# Designing a minibinder against an HU family DNA-binding protein

The most distinctive residue of this site is a tyrosine, an aromatic ring on a target helix otherwise rich in acidic side chains. The target is an HU family DNA-binding protein from a Gammaproteobacteria bacterium, and the binder is a helical protein of 85 residues.

Target: MSCKIKNLDQFGGITLATKKEVVTRAALAQRIHDELGIPFTEASSIVDDFFEAIAYGLETRDSVQLKGFGKFEVREWKGRLGRNIKTGETVKIEPSAKVHFKPSRTLTKRIAKYAGPGIE

Starting binder: GLSEERKEEIRRMIRRSVRRIKRLLESLLESGEASPEEVRRIAKQKAREIKERLKEKGAPVELFMEFKAMLKEAVREAIERFRRQ

Predicted structure:
Amino acid sequence: MSCKIKNLDQFGGITLATKKEVVTRAALAQRIHDELGIPFTEASSIVDDFFEAIAYGLETRDSVQLKGFGKFEVREWKGRLGRNIKTGETVKIEPSAKVHFKPSRTLTKRIAKYAGPGIE
Amino acid sequence: GLSEERKEEIRRMIRRSVRRIKRLLESLLESGEASPEEVRRIAKQKAREIKERLKEKGAPVELFMEFKAMLKEAVREAIERFRRQ
């Protein structure tokens, strides 16, 4: 009879290799805190300000271009009159605005490099 | 883009606004009406108001971020002054 390292193998490190992580604002702030040694609240403020700058640019309809990462912009569609195909009635199609993100070529290539066949 | 004259006009508005907010926060701390944590919350609320005015004036992100930096410093100074008393 034996209580072996095999029990440890069954619990662990092998079967959990595929866990996904969620990167959050808090995780980014934690990295800044750890790397720069500044208080977490200060690190959190820096992260918040970064995203607030992006938001402000989009609210004012500027594009936000982050070299090597991508470009954020707002795309707008005007309202127009359309027709309900089933009833023939004229309908008003409301204006809309969406945020669009276009990854940089550099980022796209990095992602594509790791889009292997699944077994690899 | 905005002329340099228009940008400077907006910077003057930013400086006036930050000074006004700083005086408010100092007053609340001195009177005991607000704690340091509460004045930080009030500053965030005032920042939202100024943000809307900056958007109305067409201020670029650069000036908005200058405002945010100046306000953070003003809050820090107000709390430090209160704690030294």

All structures here are computed, and every binding outcome is a prediction drawn from a modelled interface, not a measurement.

Initially, the binder's Lys51, Lys55, Val61 and Phe64 surround that tyrosine, the target's Tyr56. Binder lysines 51 and 55 also form salt bridges at the target's Glu52 and Glu59 end of the site, while lysines 68 and 72 pair with its Asp49. Each trial makes substitutions in the reference, the best binder so far, and is compared with it.

## Around the target's Tyr56

Trial 1 changes leucine 54 to tyrosine, alanine 59 to glycine and methionine 65 to tyrosine, and ranks far lower. No reliable complex emerges. Met65 lay against the target's Asp49 and Ala53, where a rigid ring may fit poorly, while glycine could loosen the loop that hydrogen-bonds to its Tyr56.

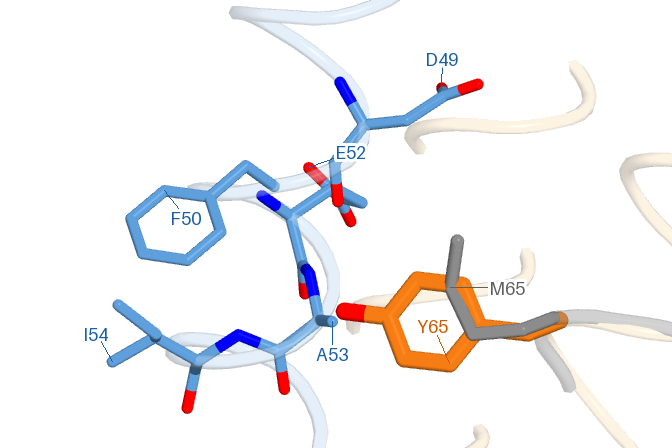
Methionine 65 to tyrosine, overlaid on the earlier pose near the target's Asp49 and Ala53, with the old side chain gray, the new orange and target residues blue. Here and below, any dashes link polar atoms that lie close in one sampled model; only those that persist from model to model count as bonds in the text.

Trial 2 takes lysine 55 to leucine, alanine 59 to tyrosine, valine 61 to serine and lysine 68 to asparagine. Predicted binding is much weaker, with no dependable pose. Neutral replacements cannot keep the salt bridges to the target's Glu59 and Asp49, and serine offers its Tyr56 little nonpolar surface.

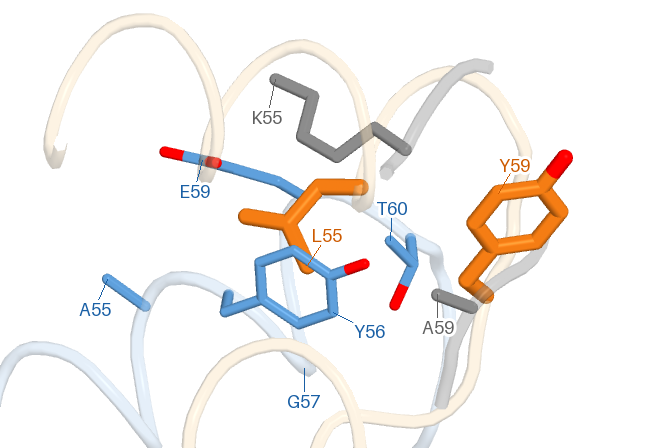
Lysine 55 to leucine and alanine 59 to tyrosine, overlaid on the earlier pose near the target's Tyr56 and Glu59.

In trial 3, lysine 51 to phenylalanine, lysine 55 to serine, lysine 68 to asparagine and lysine 72 to tyrosine score far below the reference. The pose is uncertain, plausibly because four positive charges disappear opposite an acidic surface.

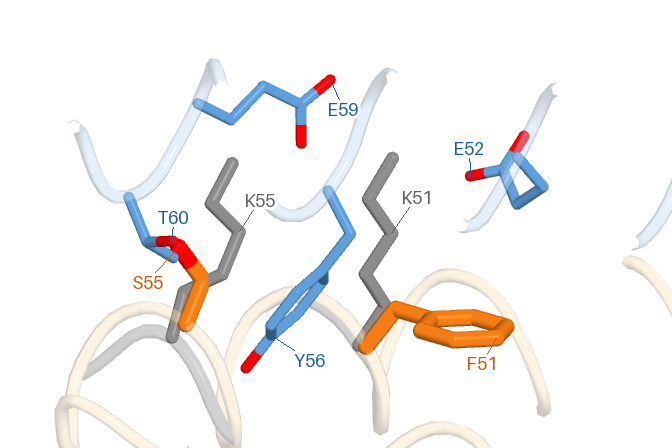
Lysine 51 to phenylalanine and lysine 55 to serine, overlaid on the earlier pose near the target's Glu52, Tyr56 and Glu59.

Trial 4 combines lysine 55 to alanine, proline 60 to valine and phenylalanine 64 to tyrosine, and is predicted to be very harmful. No convincing pose forms. Alanine cannot pair with the target's Glu59, and removing proline may reshape the binder's loop.

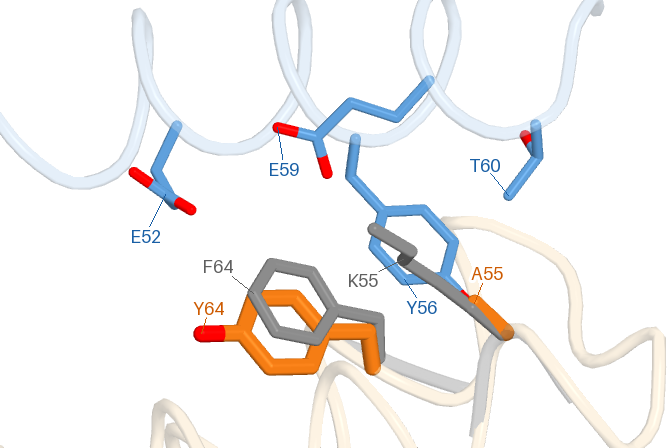
Lysine 55 to alanine and phenylalanine 64 to tyrosine, overlaid on the earlier pose near the target's Glu52, Tyr56 and Glu59.

## Along the helix, from the target's Thr41 to Asp62

Trial 5 changes arginine 40 to tryptophan, lysine 51 to arginine and lysine 72 to arginine, and ranks higher. Arg40 had no lasting contact, whereas tryptophan covers the target's Thr41, Glu42 and Ser45 and hydrogen-bonds to Thr41. Both new arginines preserve the salt bridges, and Arg72 trades a hydrogen bond with the target's Ser45 for packing against its Ile46. The binder's Lys44 also engages the target's Asp48. The wider footprint probably helps, though no substitution is isolated. This design becomes the reference.

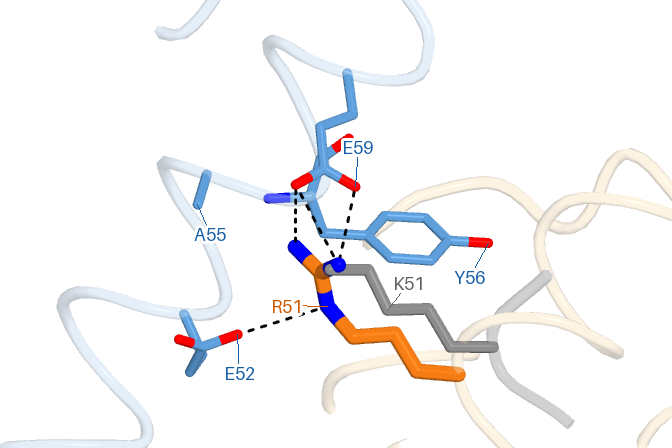
Lysine 51 to arginine beside the target's Glu52, Tyr56 and Glu59.

Trial 6, with glycine 1 to histidine, valine 61 to leucine and arginine 72 to histidine, ranks about level. Position 1 stays clear of the target, and leucine touches the target's Ala53 and Tyr56 as valine did. His72 exchanges the salt bridge with the target's Asp49 for a hydrogen bond to its Glu42, perhaps an even trade. The reference stands.

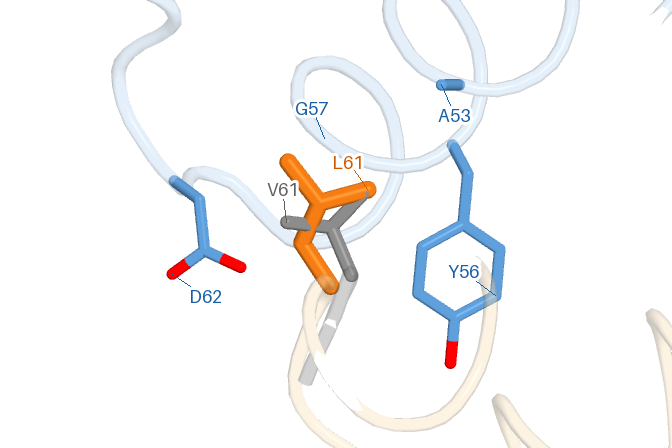
Valine 61 to leucine beside the target's Ala53 and Tyr56.

Trial 7 brings lysine 44 to isoleucine, arginine 51 to glutamine, leucine 54 to tyrosine and alanine 59 to phenylalanine, and is expected to reduce affinity sharply. The complex cannot be placed reliably. The lost charges had paired with the target's Asp48, Glu52 and Glu59, and two new rings may crowd its Tyr56.

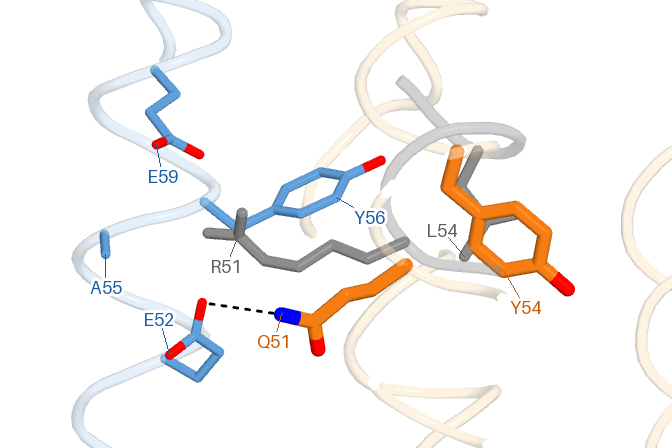
Arginine 51 to glutamine and leucine 54 to tyrosine near the target's Glu52, Tyr56 and Glu59.

With leucine 54 to tyrosine, lysine 55 to aspartate and lysine 68 to histidine, trial 8 scores far below the reference. Its pose is unresolved. Aspartate would face the target's Glu59 with like charge. Every design carrying Tyr54 has lost its pose, though always alongside other substitutions.

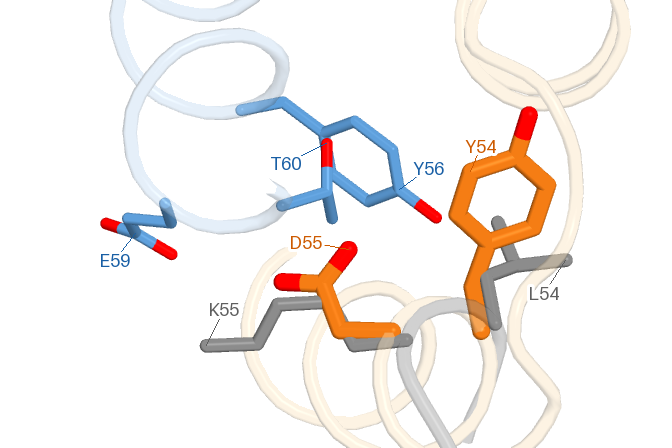
Lysine 55 to aspartate and leucine 54 to tyrosine, overlaid on the earlier pose near the target's Tyr56 and Glu59.

Trial 9 changes alanine 47 to lysine, valine 61 to leucine, lysine 68 to leucine and arginine 72 to histidine. Predicted binding is stronger. Unlike alanine, Lys47 reaches the target, hydrogen-bonding to its Ser45 and taking over the Asp49 salt bridge that positions 68 and 72 give up. Leu68 still rests against that aspartate, and His72 meets the target's Glu42 and Ile46. Leu61 adds contact with the target's Gly57 and a backbone hydrogen bond to its Asp62. Since Leu61 and His72 brought no gain in trial 6, Lys47, Leu68 or both likely make the difference. All four substitutions enter the reference.

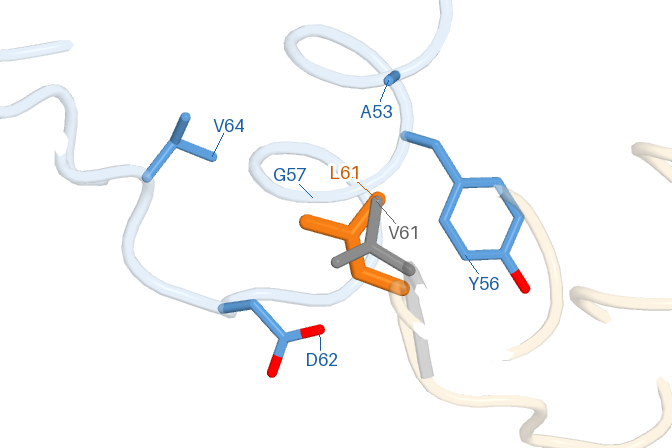
Valine 61 to leucine among the target's Ala53, Tyr56, Gly57 and Asp62.

## The two ends of the interface

Trial 10 takes tryptophan 40 to lysine, leucine 61 to serine and arginine 76 to histidine, and ranks much lower. Lys40 makes only a hydrogen bond to the target's Thr41. Ser61 bonds to the target's Asp62 but leaves its Ala53, Tyr56 and Gly57, and His76 loses arginine's salt bridge to its Glu42. Polar contacts apparently cannot replace the lost packing.

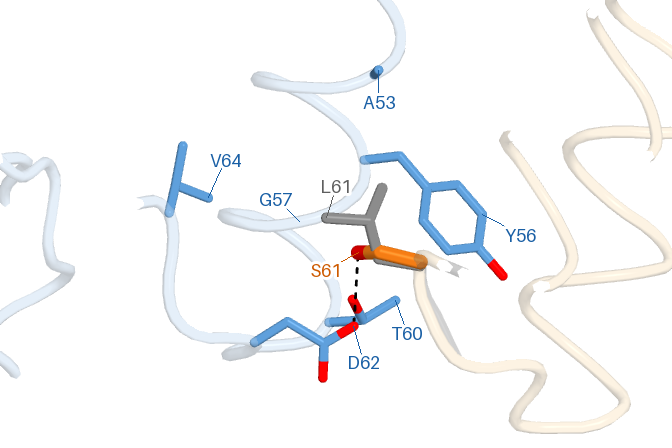
Leucine 61 to serine near the target's Tyr56 and Asp62.

In trial 11, tryptophan 40 to glutamine, lysine 47 to alanine, arginine 51 to lysine and leucine 61 to valine are expected to reduce affinity greatly. Gln40 only grazes the patch tryptophan covered, Ala47 loses its contacts, and Val61 no longer reaches the target's Ala53 or Asp62. Lys51 pairs with the target's Glu52 and Glu59, making it the least likely cause.

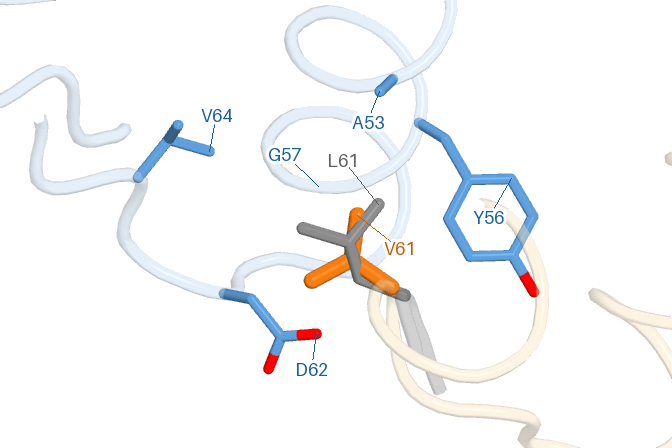
Leucine 61 to valine near the target's Ala53, Tyr56 and Gly57.

Trial 12 combines arginine 51 to glutamine, lysine 55 to glutamine, alanine 59 to leucine and phenylalanine 64 to valine, and is predicted to be very harmful. No trustworthy pose remains. Glutamines cannot form salt bridges with the target's Glu52 and Glu59, and valine is probably too short to cover its Tyr56.

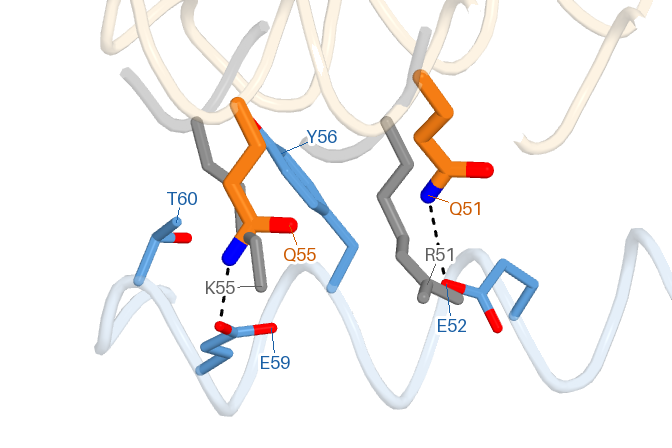
Lysine 55 to glutamine and arginine 51 to glutamine near the target's Glu52, Tyr56 and Glu59.

Trial 13 changes tryptophan 40 to asparagine, lysine 47 to arginine, arginine 51 to lysine and phenylalanine 64 to alanine, and scores far below the reference. Its placement is uncertain. Charge is preserved, so suspicion falls on removing the two rings that lay against the target.

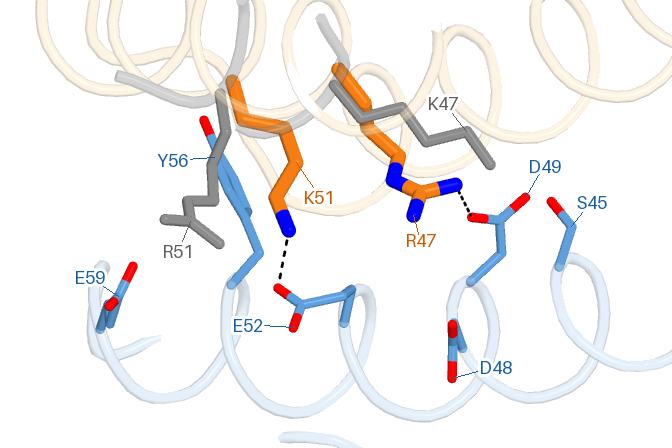
Arginine 51 to lysine and lysine 47 to arginine near the target's Asp49 and Glu52.

## Side chains facing the target's Glu42, Glu52 and Ala53

For trial 14, arginine 51 to tyrosine, leucine 61 to phenylalanine and leucine 68 to methionine give much weaker predicted binding. Tyr51 hydrogen-bonds to the target's Glu59 and Tyr56 backbone but forfeits the Glu52 salt bridge. Phe61 touches only the target's Ala53, suggesting a poorer fit than leucine. Met68 keeps leucine's contact.

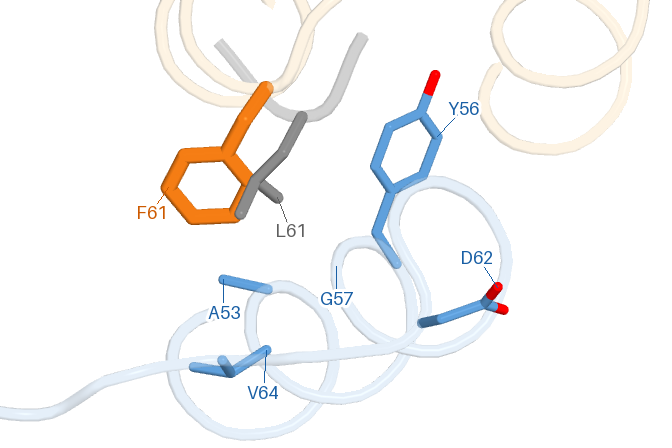
Leucine 61 to phenylalanine near the target's Ala53 and Tyr56.

Trial 15, with glutamate 37 to tyrosine, tryptophan 40 to leucine, arginine 51 to phenylalanine and arginine 76 to tyrosine, ranks far lower. No credible complex forms. Salt bridges to the target's Glu52 and Glu42 become impossible, and leucine likely covers less than tryptophan.

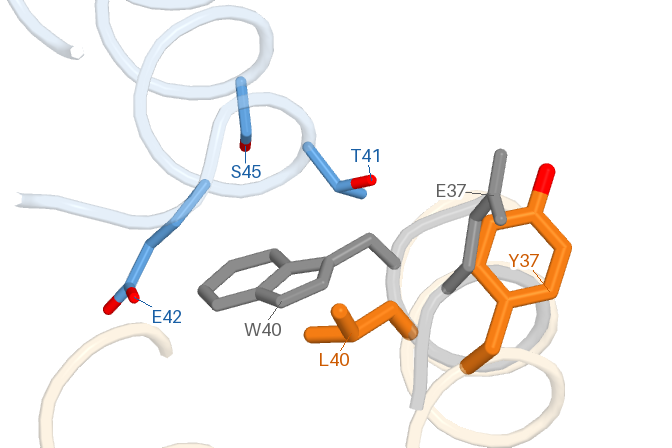
Tryptophan 40 to leucine and glutamate 37 to tyrosine near the target's Thr41, Glu42 and Ser45.

Trial 16 takes glutamate 37 to aspartate, phenylalanine 64 to tyrosine and histidine 72 to phenylalanine, and scores below the reference. Asp37 and Tyr64 gain hydrogen bonds to the target's Thr41 and Glu52, respectively. Phe72 adds packing against the target's Ser45 but cannot hydrogen-bond to its Glu42, and the binder's Leu54 slips off the target's Tyr56. These mixed changes do not clearly explain the decline.

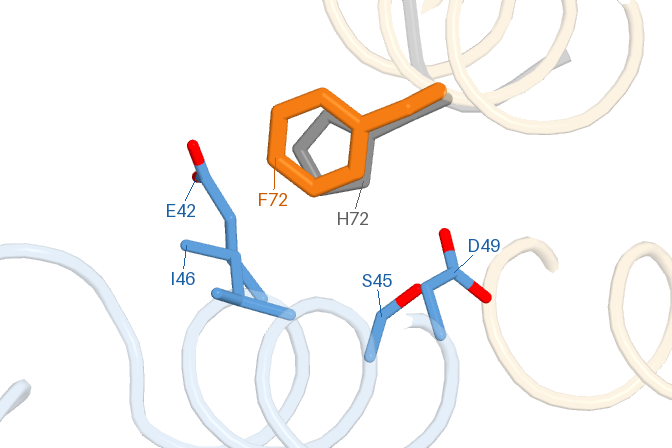
Histidine 72 to phenylalanine near the target's Glu42, Ser45 and Ile46.

In trial 17, arginine 51 to tyrosine, leucine 61 to tyrosine and leucine 68 to asparagine are expected to reduce affinity substantially. Both tyrosines lose contact with the target's Tyr56, although Tyr61 hydrogen-bonds to its Ala53 backbone. The salt bridge to the target's Glu52 disappears, and Asn68 scarcely reaches its Asp49.

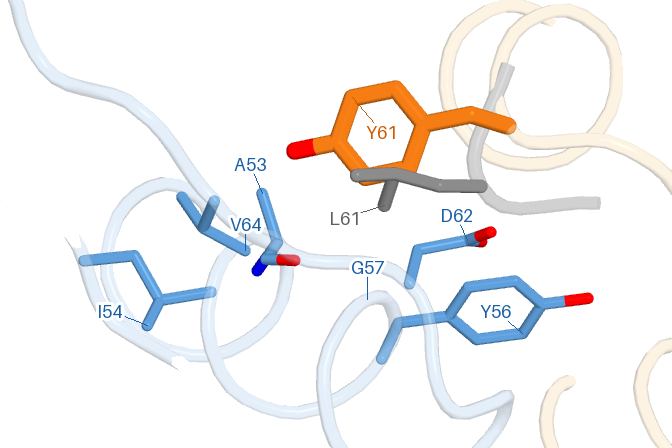
Leucine 61 to tyrosine near the target's Ala53, Tyr56 and Gly57.

## The whole interface

The best design is that of trial 9, which also carries Trp40 and Arg51 from trial 5. It ranks far higher than the start, and its interface is predicted with confidence.

Final binder: GLSEERKEEIRRMIRRSVRRIKRLLESLLESGEASPEEVWRIAKQKKREIRERLKEKGAPLELFMEFLAMLHEAVREAIERFRRQ

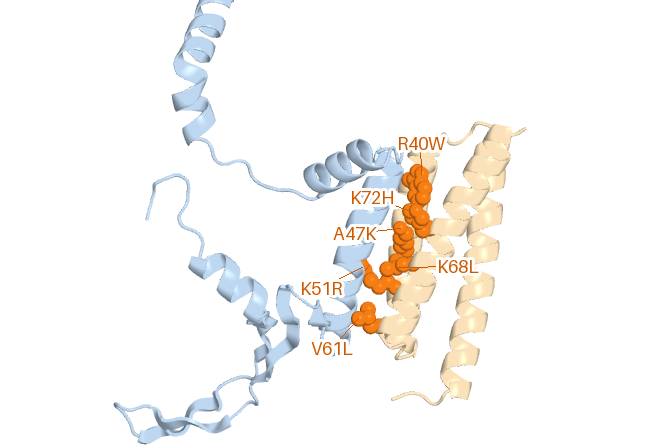
The final complex, with the target pale blue, the binder pale orange and side chains that differ from the start as orange spheres.

The predictions favor a binder that packs against both ends of the target's helix and matches its acids with positive charges. At one end, the binder's Leu54, Leu61 and Phe64 surround the target's Tyr56. At the other, the binder's Trp40 covers the target's Thr41, Glu42 and Ser45, with His72 hydrogen-bonding to Glu42. Lysine or arginine at binder positions 44, 47, 51, 55 and 76 pairs with the target's Asp48, Asp49, Glu52, Glu59 and Glu42, respectively, and leucine suits position 68 with Lys47 present.

Because substitutions came in groups, the warnings are patterns rather than isolated effects. The predictions disfavor removing the positive charge at binder position 51 or 55, shrinking the rings at 40 or 64, putting serine or an aromatic at 61, and adding bulk at 54 or 59.